# Editing a minibinder against PrpC

PrpC is a serine/threonine protein phosphatase from Bacillota. The site considered here combines β-strands, whose backbone can pair with a binder strand, and a neighboring helical surface with both hydrophobic and charged side chains.

Target sequence: MDVLTAAYTDVGIKKQTNQDSLCVKIAETSLGKVVLAVICDGMGGLAKGELASASVVRAFSTWFEEELPEQLKVGNWDDIRYRWERIIKEQNHRIGEYGRRERIQLGTTLTALLLIDDQFMLVAHVGDSRVYRINEKLQILTEDQTVVGREVRRGNMTPEQARRDPRRNVLLQCIGASKLVEPQYIFGRPVPGELYLMCSDGFRHTITADEIYRAFKPDELHGETEMIRRAKGMVELNKQRQETDNISVLLVKIQ

Starting minibinder, 92 residues: RLTVKIFVNADGGGSYEFTVIVRSRNGSAPLPLDRVQAVLRVVDRVEDEVGNDPRRLRRELERRLRRLLRRFNDDDDDDAVYRVEVRSRRLS

Predicted starting complex, target first:
Amino acid sequence: MDVLTAAYTDVGIKKQTNQDSLCVKIAETSLGKVVLAVICDGMGGLAKGELASASVVRAFSTWFEEELPEQLKVGNWDDIRYRWERIIKEQNHRIGEYGRRERIQLGTTLTALLLIDDQFMLVAHVGDSRVYRINEKLQILTEDQTVVGREVRRGNMTPEQARRDPRRNVLLQCIGASKLVEPQYIFGRPVPGELYLMCSDGFRHTITADEIYRAFKPDELHGETEMIRRAKGMVELNKQRQETDNISVLLVKIQ
Amino acid sequence: RLTVKIFVNADGGGSYEFTVIVRSRNGSAPLPLDRVQAVLRVVDRVEDEVGNDPRRLRRELERRLRRLLRRFNDDDDDDAVYRVEVRSRRLS
């Protein structure tokens, strides 16, 4: 497995702080090549959303740096989900306790992508960030865990109605502010020539799925410099279209 | 080879990307797992200690990783020479 990665993050035109947190780790080891990519979209006043999002990114980065080498040796990679579940629930407890102690509301989304060689993909997801898989077409892999997303899935609301609904940004759950967090897990297999695009919701509010597809068709992306340029271009387009949220995007292309 | 990308939203503003690259003299060969783990532990500790200060983060990553790699290179096992590169970029 050979990969290209690029990321871009921007505070946007309105917010004072960027509460999105990201990381990318790529290790080429004797047991395989591993990629971890994480986006957390923090929420809360007085920069406390950044505290929440950074804490969760840090926990996944620490797992990758300190625990993953041993998990590679064991070779039962499906069990990584259980360790990630523990991390997510521990972070939910810690951030929730901090919020109660300090009498503040804070929380974060989580979307994490793990690739091990051409054999294993795991996504963990809480909230309304997204992972897209892009090849000849664009697929949304993750499910938006929002009030309106639930109503669309139940047949109570059309996607068009959901886009206009005043509750369109209300999460069903987030880490730190929900009593119980139940992540979505997606297993799969990376395929050469495919692109994974991960983003916070600010990246996708003002641009369409077709615009995302045209900007990031994998057969047109041959280096990280071009990938960064296109990511920056789409972030700037959101800003031109008056997106007021923090805007983050992360790309992983399988060569 | 080992590549770590770290993203920092600085307290004074701005978003930064740091890229840490560690490789042997044969830049395409996989690193031994114990070397990967040792490098990752240093990165983890520096991130914990420094956090949101991009200038201090760069300095501490360079300093501590070069010290670690000198210990690797003083090892009497093979002719492998390990190198580290730390890049930084302001995103926004």

Every structure here is modeled, and every verdict on binding is a prediction drawn from the modeled interface, not a measurement. Each variant is built from the best design so far, the incumbent, and compared with it.

At the start, the binder's first strand runs along target residues L22 to A27, while its first helix lies against the target helix bearing R58, F64 and E65. Edited residues always belong to the binder.

## 1. R1→M and S28→D

With the loop edits R1→M and S28→D, the variant is predicted to bind better. Position 1 only grazes target E28 as either arginine or methionine, and position 28 has no stable contact before or after. Elsewhere, binder R89 gains a salt bridge to target E224, while binder K5 and N9 lose hydrogen bonds to the target backbone. Neither edit can be credited alone, and both carry forward.

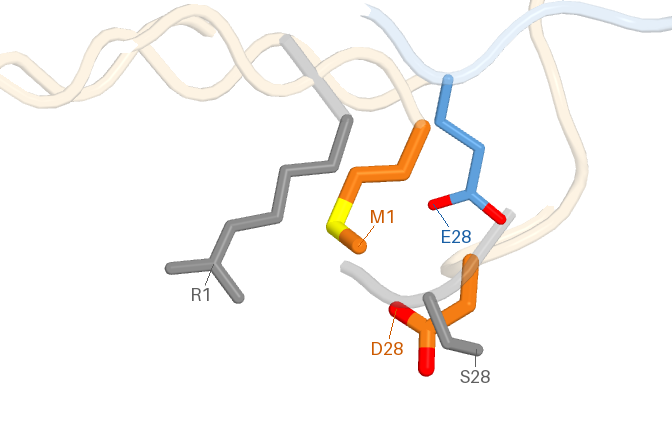
R1→M and S28→D with target E28, showing old side chains in gray, new ones in orange and target residues in blue. Dashes in these pictures mark polar contacts in a single prediction; the text counts only contacts that most of the models share.

## 2. L33→E

L33→E, in the first helix, ranks far worse. The leucine nestles against target T29, L31 and K73, whereas glutamate trades that packing for a hydrogen bond to target S30. A polar bond is probably poor compensation for putting a charge on a patch suited to hydrocarbon. Leucine stays.

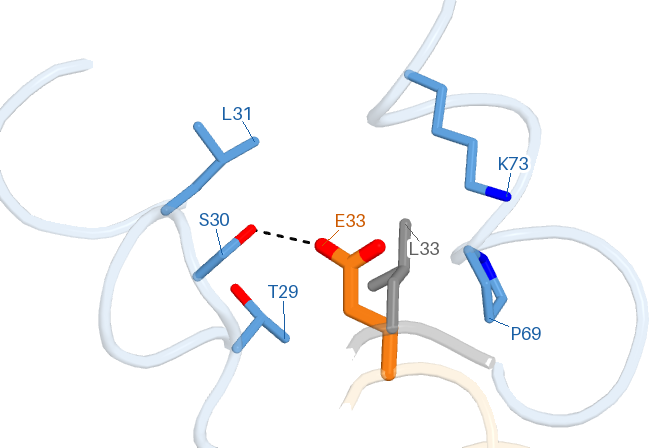
L33→E among target T29, S30, L31, P69 and K73.

## 3. E17→K and L40→F

Combining E17→K in the second strand with L40→F in the first helix leaves the variant far behind in the prediction. In the incumbent, E17 sits near the like-charged target E224, and L40 rests against target E65. Lysine looks like an electrostatic improvement, yet the variant cannot be placed reliably on the target. The bulky phenylalanine may crowd the helix interface, though either edit could be responsible.

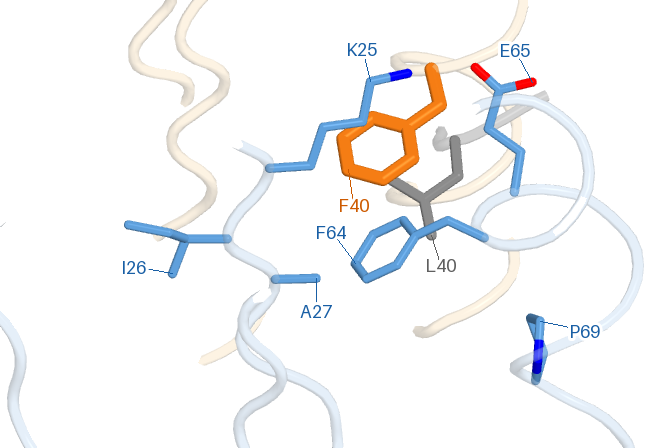
L40→F with target K25, I26, A27, F64, E65 and P69.

## 4. D28→S and R89→F

The variant carrying D28→S and R89→F is far inferior by the score. The restored loop serine merely brushes target E28. In the third strand, phenylalanine gives up arginine's salt bridge to target E224 and finds no lasting contact in return. Losing that charge pair is a plausible cause, although the reversion may contribute.

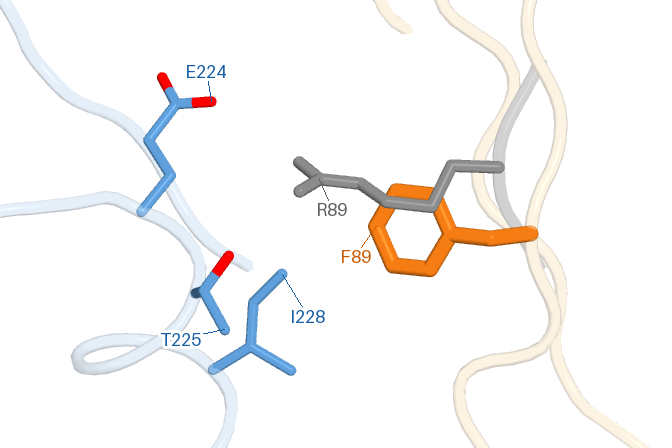
R89→F near target E224, T225 and I228.

## 5. E47→L and L91→A

Together, E47→L and L91→A give a design predicted to bind far worse. On the first helix, E47 forms salt bridges with target K25 and R58, despite lying near target E65. In the terminal loop, L91 leans on target I228. Leucine cannot pair with a charge and alanine has little reach, which may explain why no dependable binding arrangement emerges.

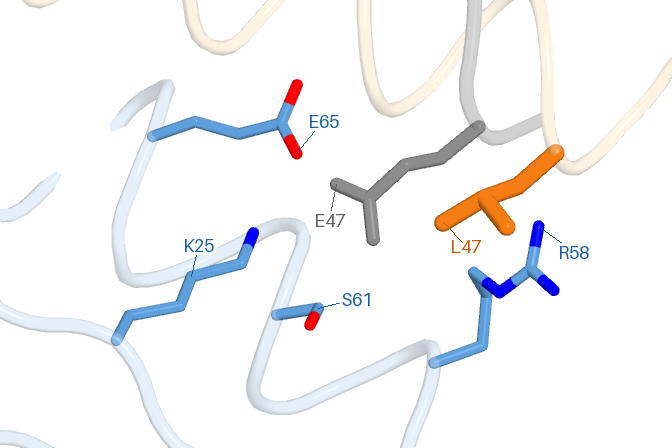
E47→L with target K25, R58, S61 and E65.

## 6. Q37→M and L91→Y

Q37→M with L91→Y ranks far worse than the incumbent. In the first helix, methionine sits against target P69 just as glutamine does. Tyrosine keeps leucine's contact with target I228 and adds target Y8, while binder S92 loses its own packing there. The ring may displace the binder's tail, but the contacts do not clearly account for so large a drop.

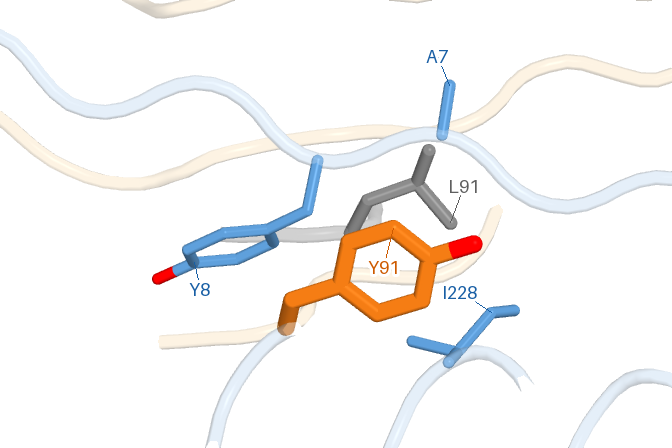
L91→Y beside target A7, Y8 and I228.

## 7. E17→T and E47→Q

The prediction puts E17→T plus E47→Q far behind. Threonine removes a negative charge near target E224. Glutamine keeps roughly the shape of E47 but replaces its salt bridges to target K25 and R58 with a hydrogen bond to that arginine. Binder D48 gains a bridge to target R58, while binder R41 loses one to target E66. Charge may well matter at position 47, but the edit at 17 clouds that inference.

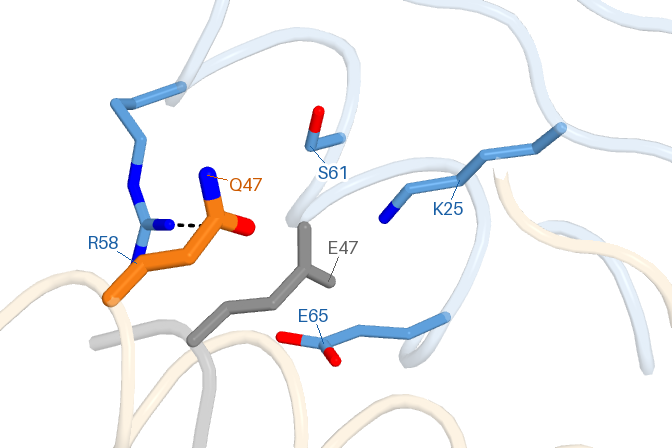
E47→Q with target K25, R58, S61 and E65.

## 8. V46→T

V46→T, in the first helix, comes out ahead in the prediction. It swaps a methyl group for a hydroxyl, and neither side chain steadily touches the target.

The gains appear at the binder's N-terminal end: M1 and T3 pair backbone to backbone with target E28 and I26, and binder K5 regains a hydrogen bond to the backbone of target T5. Some packing by binder K5 and F7 is lost. Threonine may subtly change how the fold presents its first strand. This variant becomes the incumbent.

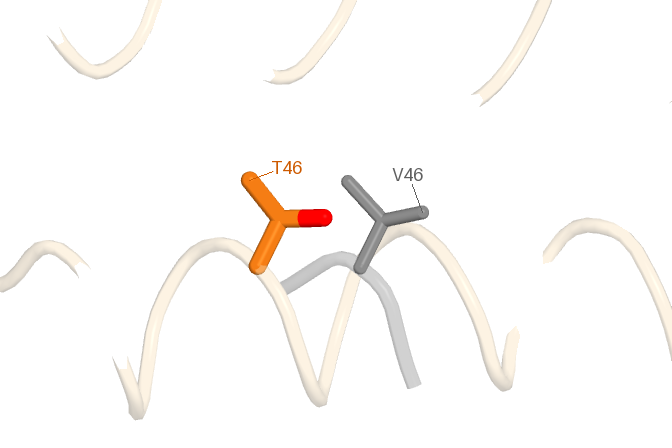
V46→T, with no target residue close enough to draw.

## 9. E17→Q

On its own, E17→Q is predicted to bind far worse. Glutamate only skims target A7, and glutamine has no stable contact. Farther away, target E65 loses its salt bridge with binder R41, and binder Q37 shifts its hydrogen bond from the backbone of target E65 to that of E66. The effect seems indirect, and it suggests that replacing E17 could also have hurt variants 3 and 7.

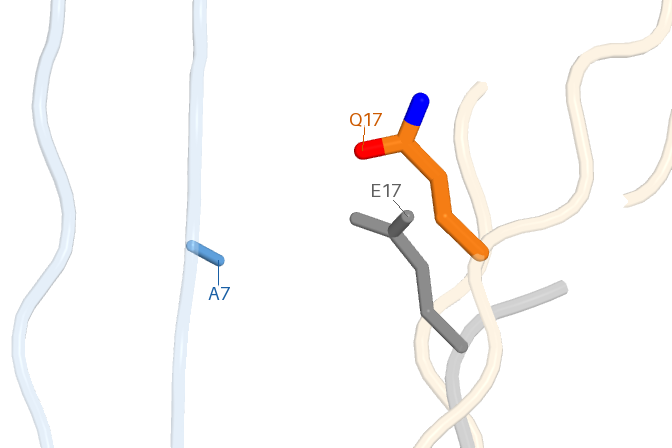
E17→Q near target A7.

## 10. R56→L and R58→K

Editing the binder's second helix with R56→L and R58→K makes it far inferior by the score. Neither position holds a target contact before or after. Binder S92 loses a hydrogen bond to the backbone of target T9, and binder F7 gains packing against target V24. These small shifts leave the result unexplained, though an effect on the binder's own fold is possible.

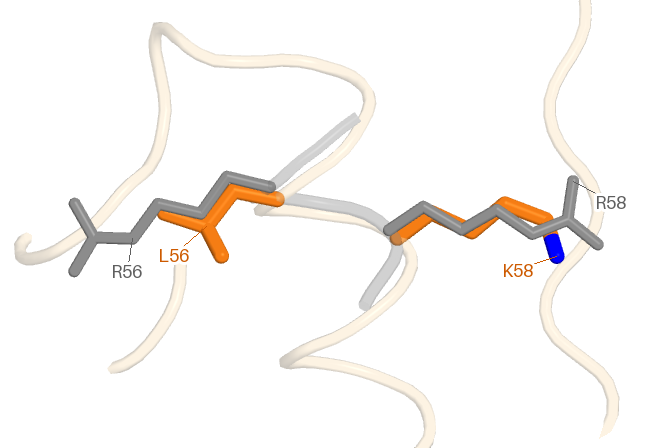
Binder edits R56→L and R58→K, with no target residue near enough to show.

## 11. N52→H and V81→T

The loop edits N52→H and V81→T rank about level with the incumbent. Neither original residue engages the target; histidine now just reaches target E50, while threonine stays clear. Binder N9 exchanges its hydrogen bonds to target N18 and D20 for one to E50, perhaps an even trade. The incumbent stays.

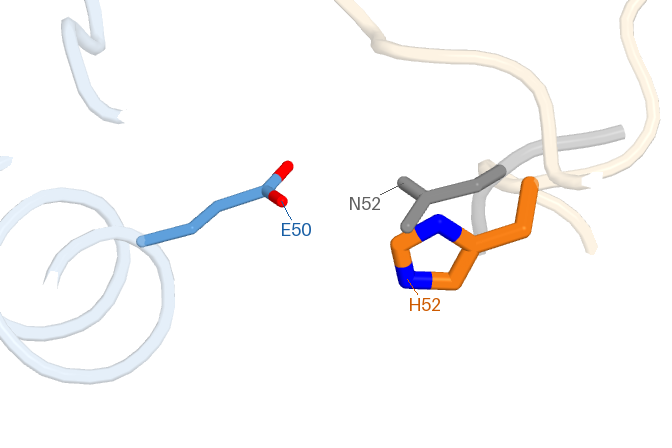
N52→H near target E50.

## 12. M1→R and N52→G

With M1→R and N52→G, the design falls far behind in the prediction. Arginine preserves methionine's backbone pairing with target E28, and position 52 remains off the interface. However, hydrogen bonds disappear between binder N9 and target N18, and between binder D44 and target S61. Glycine may loosen its loop, but its effect cannot be separated from the arginine's.

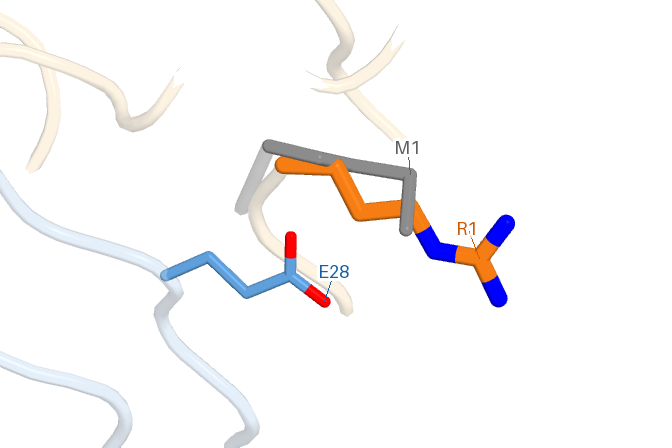
M1→R beside target E28.

## 13. L2→F and L91→Y

L2→F and L91→Y together rank far worse. In the first strand, phenylalanine meets target A27 as leucine does. Tyrosine contacts target Y8 and I228 but lacks L91's backbone hydrogen bond to Y8. Binder M1 and T3 also lose their backbone pairing with the target, suggesting that larger rings disturb the strand alignment. Both variants containing Y91 fare poorly, though neither isolates it.

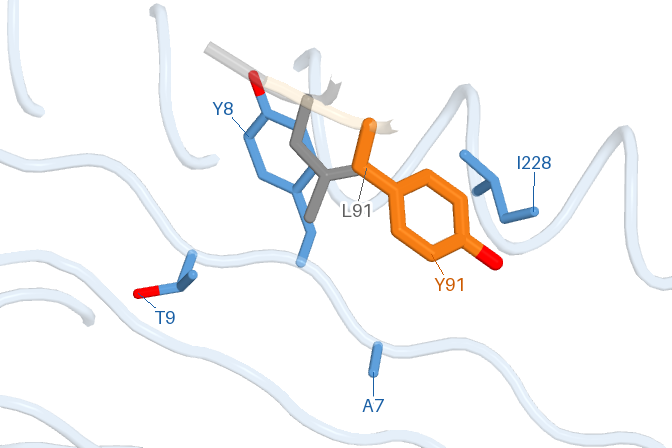
L91→Y with target A7, Y8, T9 and I228.

## 14. V4→N and K5→F

The first-strand edits V4→N and K5→F yield a variant predicted to bind far worse. Binder K5 hydrogen-bonds to target T5, pairs with and packs against target V24, and forms a salt bridge with target E224. Phenylalanine instead lies against target K25. Position 4 moves from light contact with target V24 and K25 to packing against I26, and the binder shifts on the site. Losing lysine's charged tip plausibly unseats the strand, and asparagine's weak preference for strands may add to that.

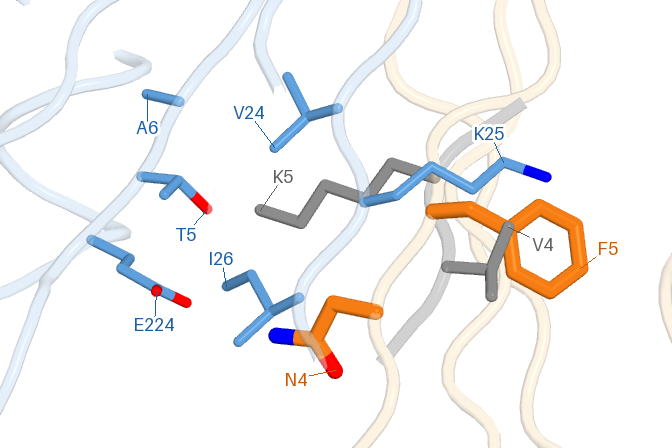
V4→N and K5→F with target T5, A6, V24, K25, I26 and E224.

## 15. K5→H and F7→V

By the score, K5→H with F7→V is far inferior. Histidine is shorter than lysine and mostly neutral, so it is unlikely to sustain the bridge to target E224. Valine offers much less surface than the F7 ring, which covers target A7, L22 and C23. No convincing bound structure emerges, consistent with a weakened first strand, though each edit's share is unknown.

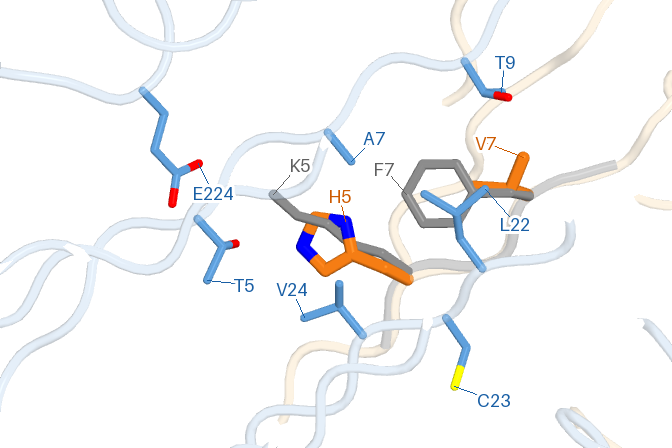
K5→H and F7→V laid onto the incumbent's pose, with target T5, A7, T9, L22, C23, V24 and E224.

## What PrpC wants from a binder

The best design is variant 8, carrying R1→M, S28→D and V46→T. It ranks far better than the start, and its interface is predicted with confidence.

Final sequence: MLTVKIFVNADGGGSYEFTVIVRSRNGDAPLPLDRVQAVLRVVDRTEDEVGNDPRRLRRELERRLRRLLRRFNDDDDDDAVYRVEVRSRRLS

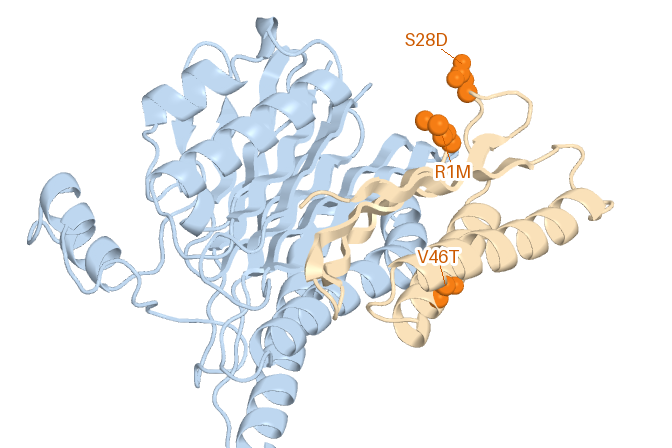
The final complex, with the target in pale blue, the binder in pale orange and side chains that differ from the start as orange spheres.

The predictions favor a binder whose N-terminal backbone pairs with target V24, I26 and E28. Along that strand, they favor a long, positive side chain at binder position 5 to reach target E224, and an aromatic ring at 7 over target A7, L22 and C23.

On the first helix, the preferred design has leucine at 33 against target T29, L31 and P69, and leucine at 40 against target F64 and E65. Complementary charges lie alongside: binder R41 meets target E65, while binder D44 and D48 meet target K25 and R58. At the tail, binder L91 holds target Y8.

The clearest edits to avoid, each tested alone, are a glutamate at binder position 33 and a neutral glutamine in place of E17. Paired edits argue more tentatively against rings at 2, 5, 40 and 91, and against removing the charge from E47 or R89. Positions without steady target contacts deserve care too: the predictions favor threonine over valine at 46, apparently through its effect on the rest of the binder.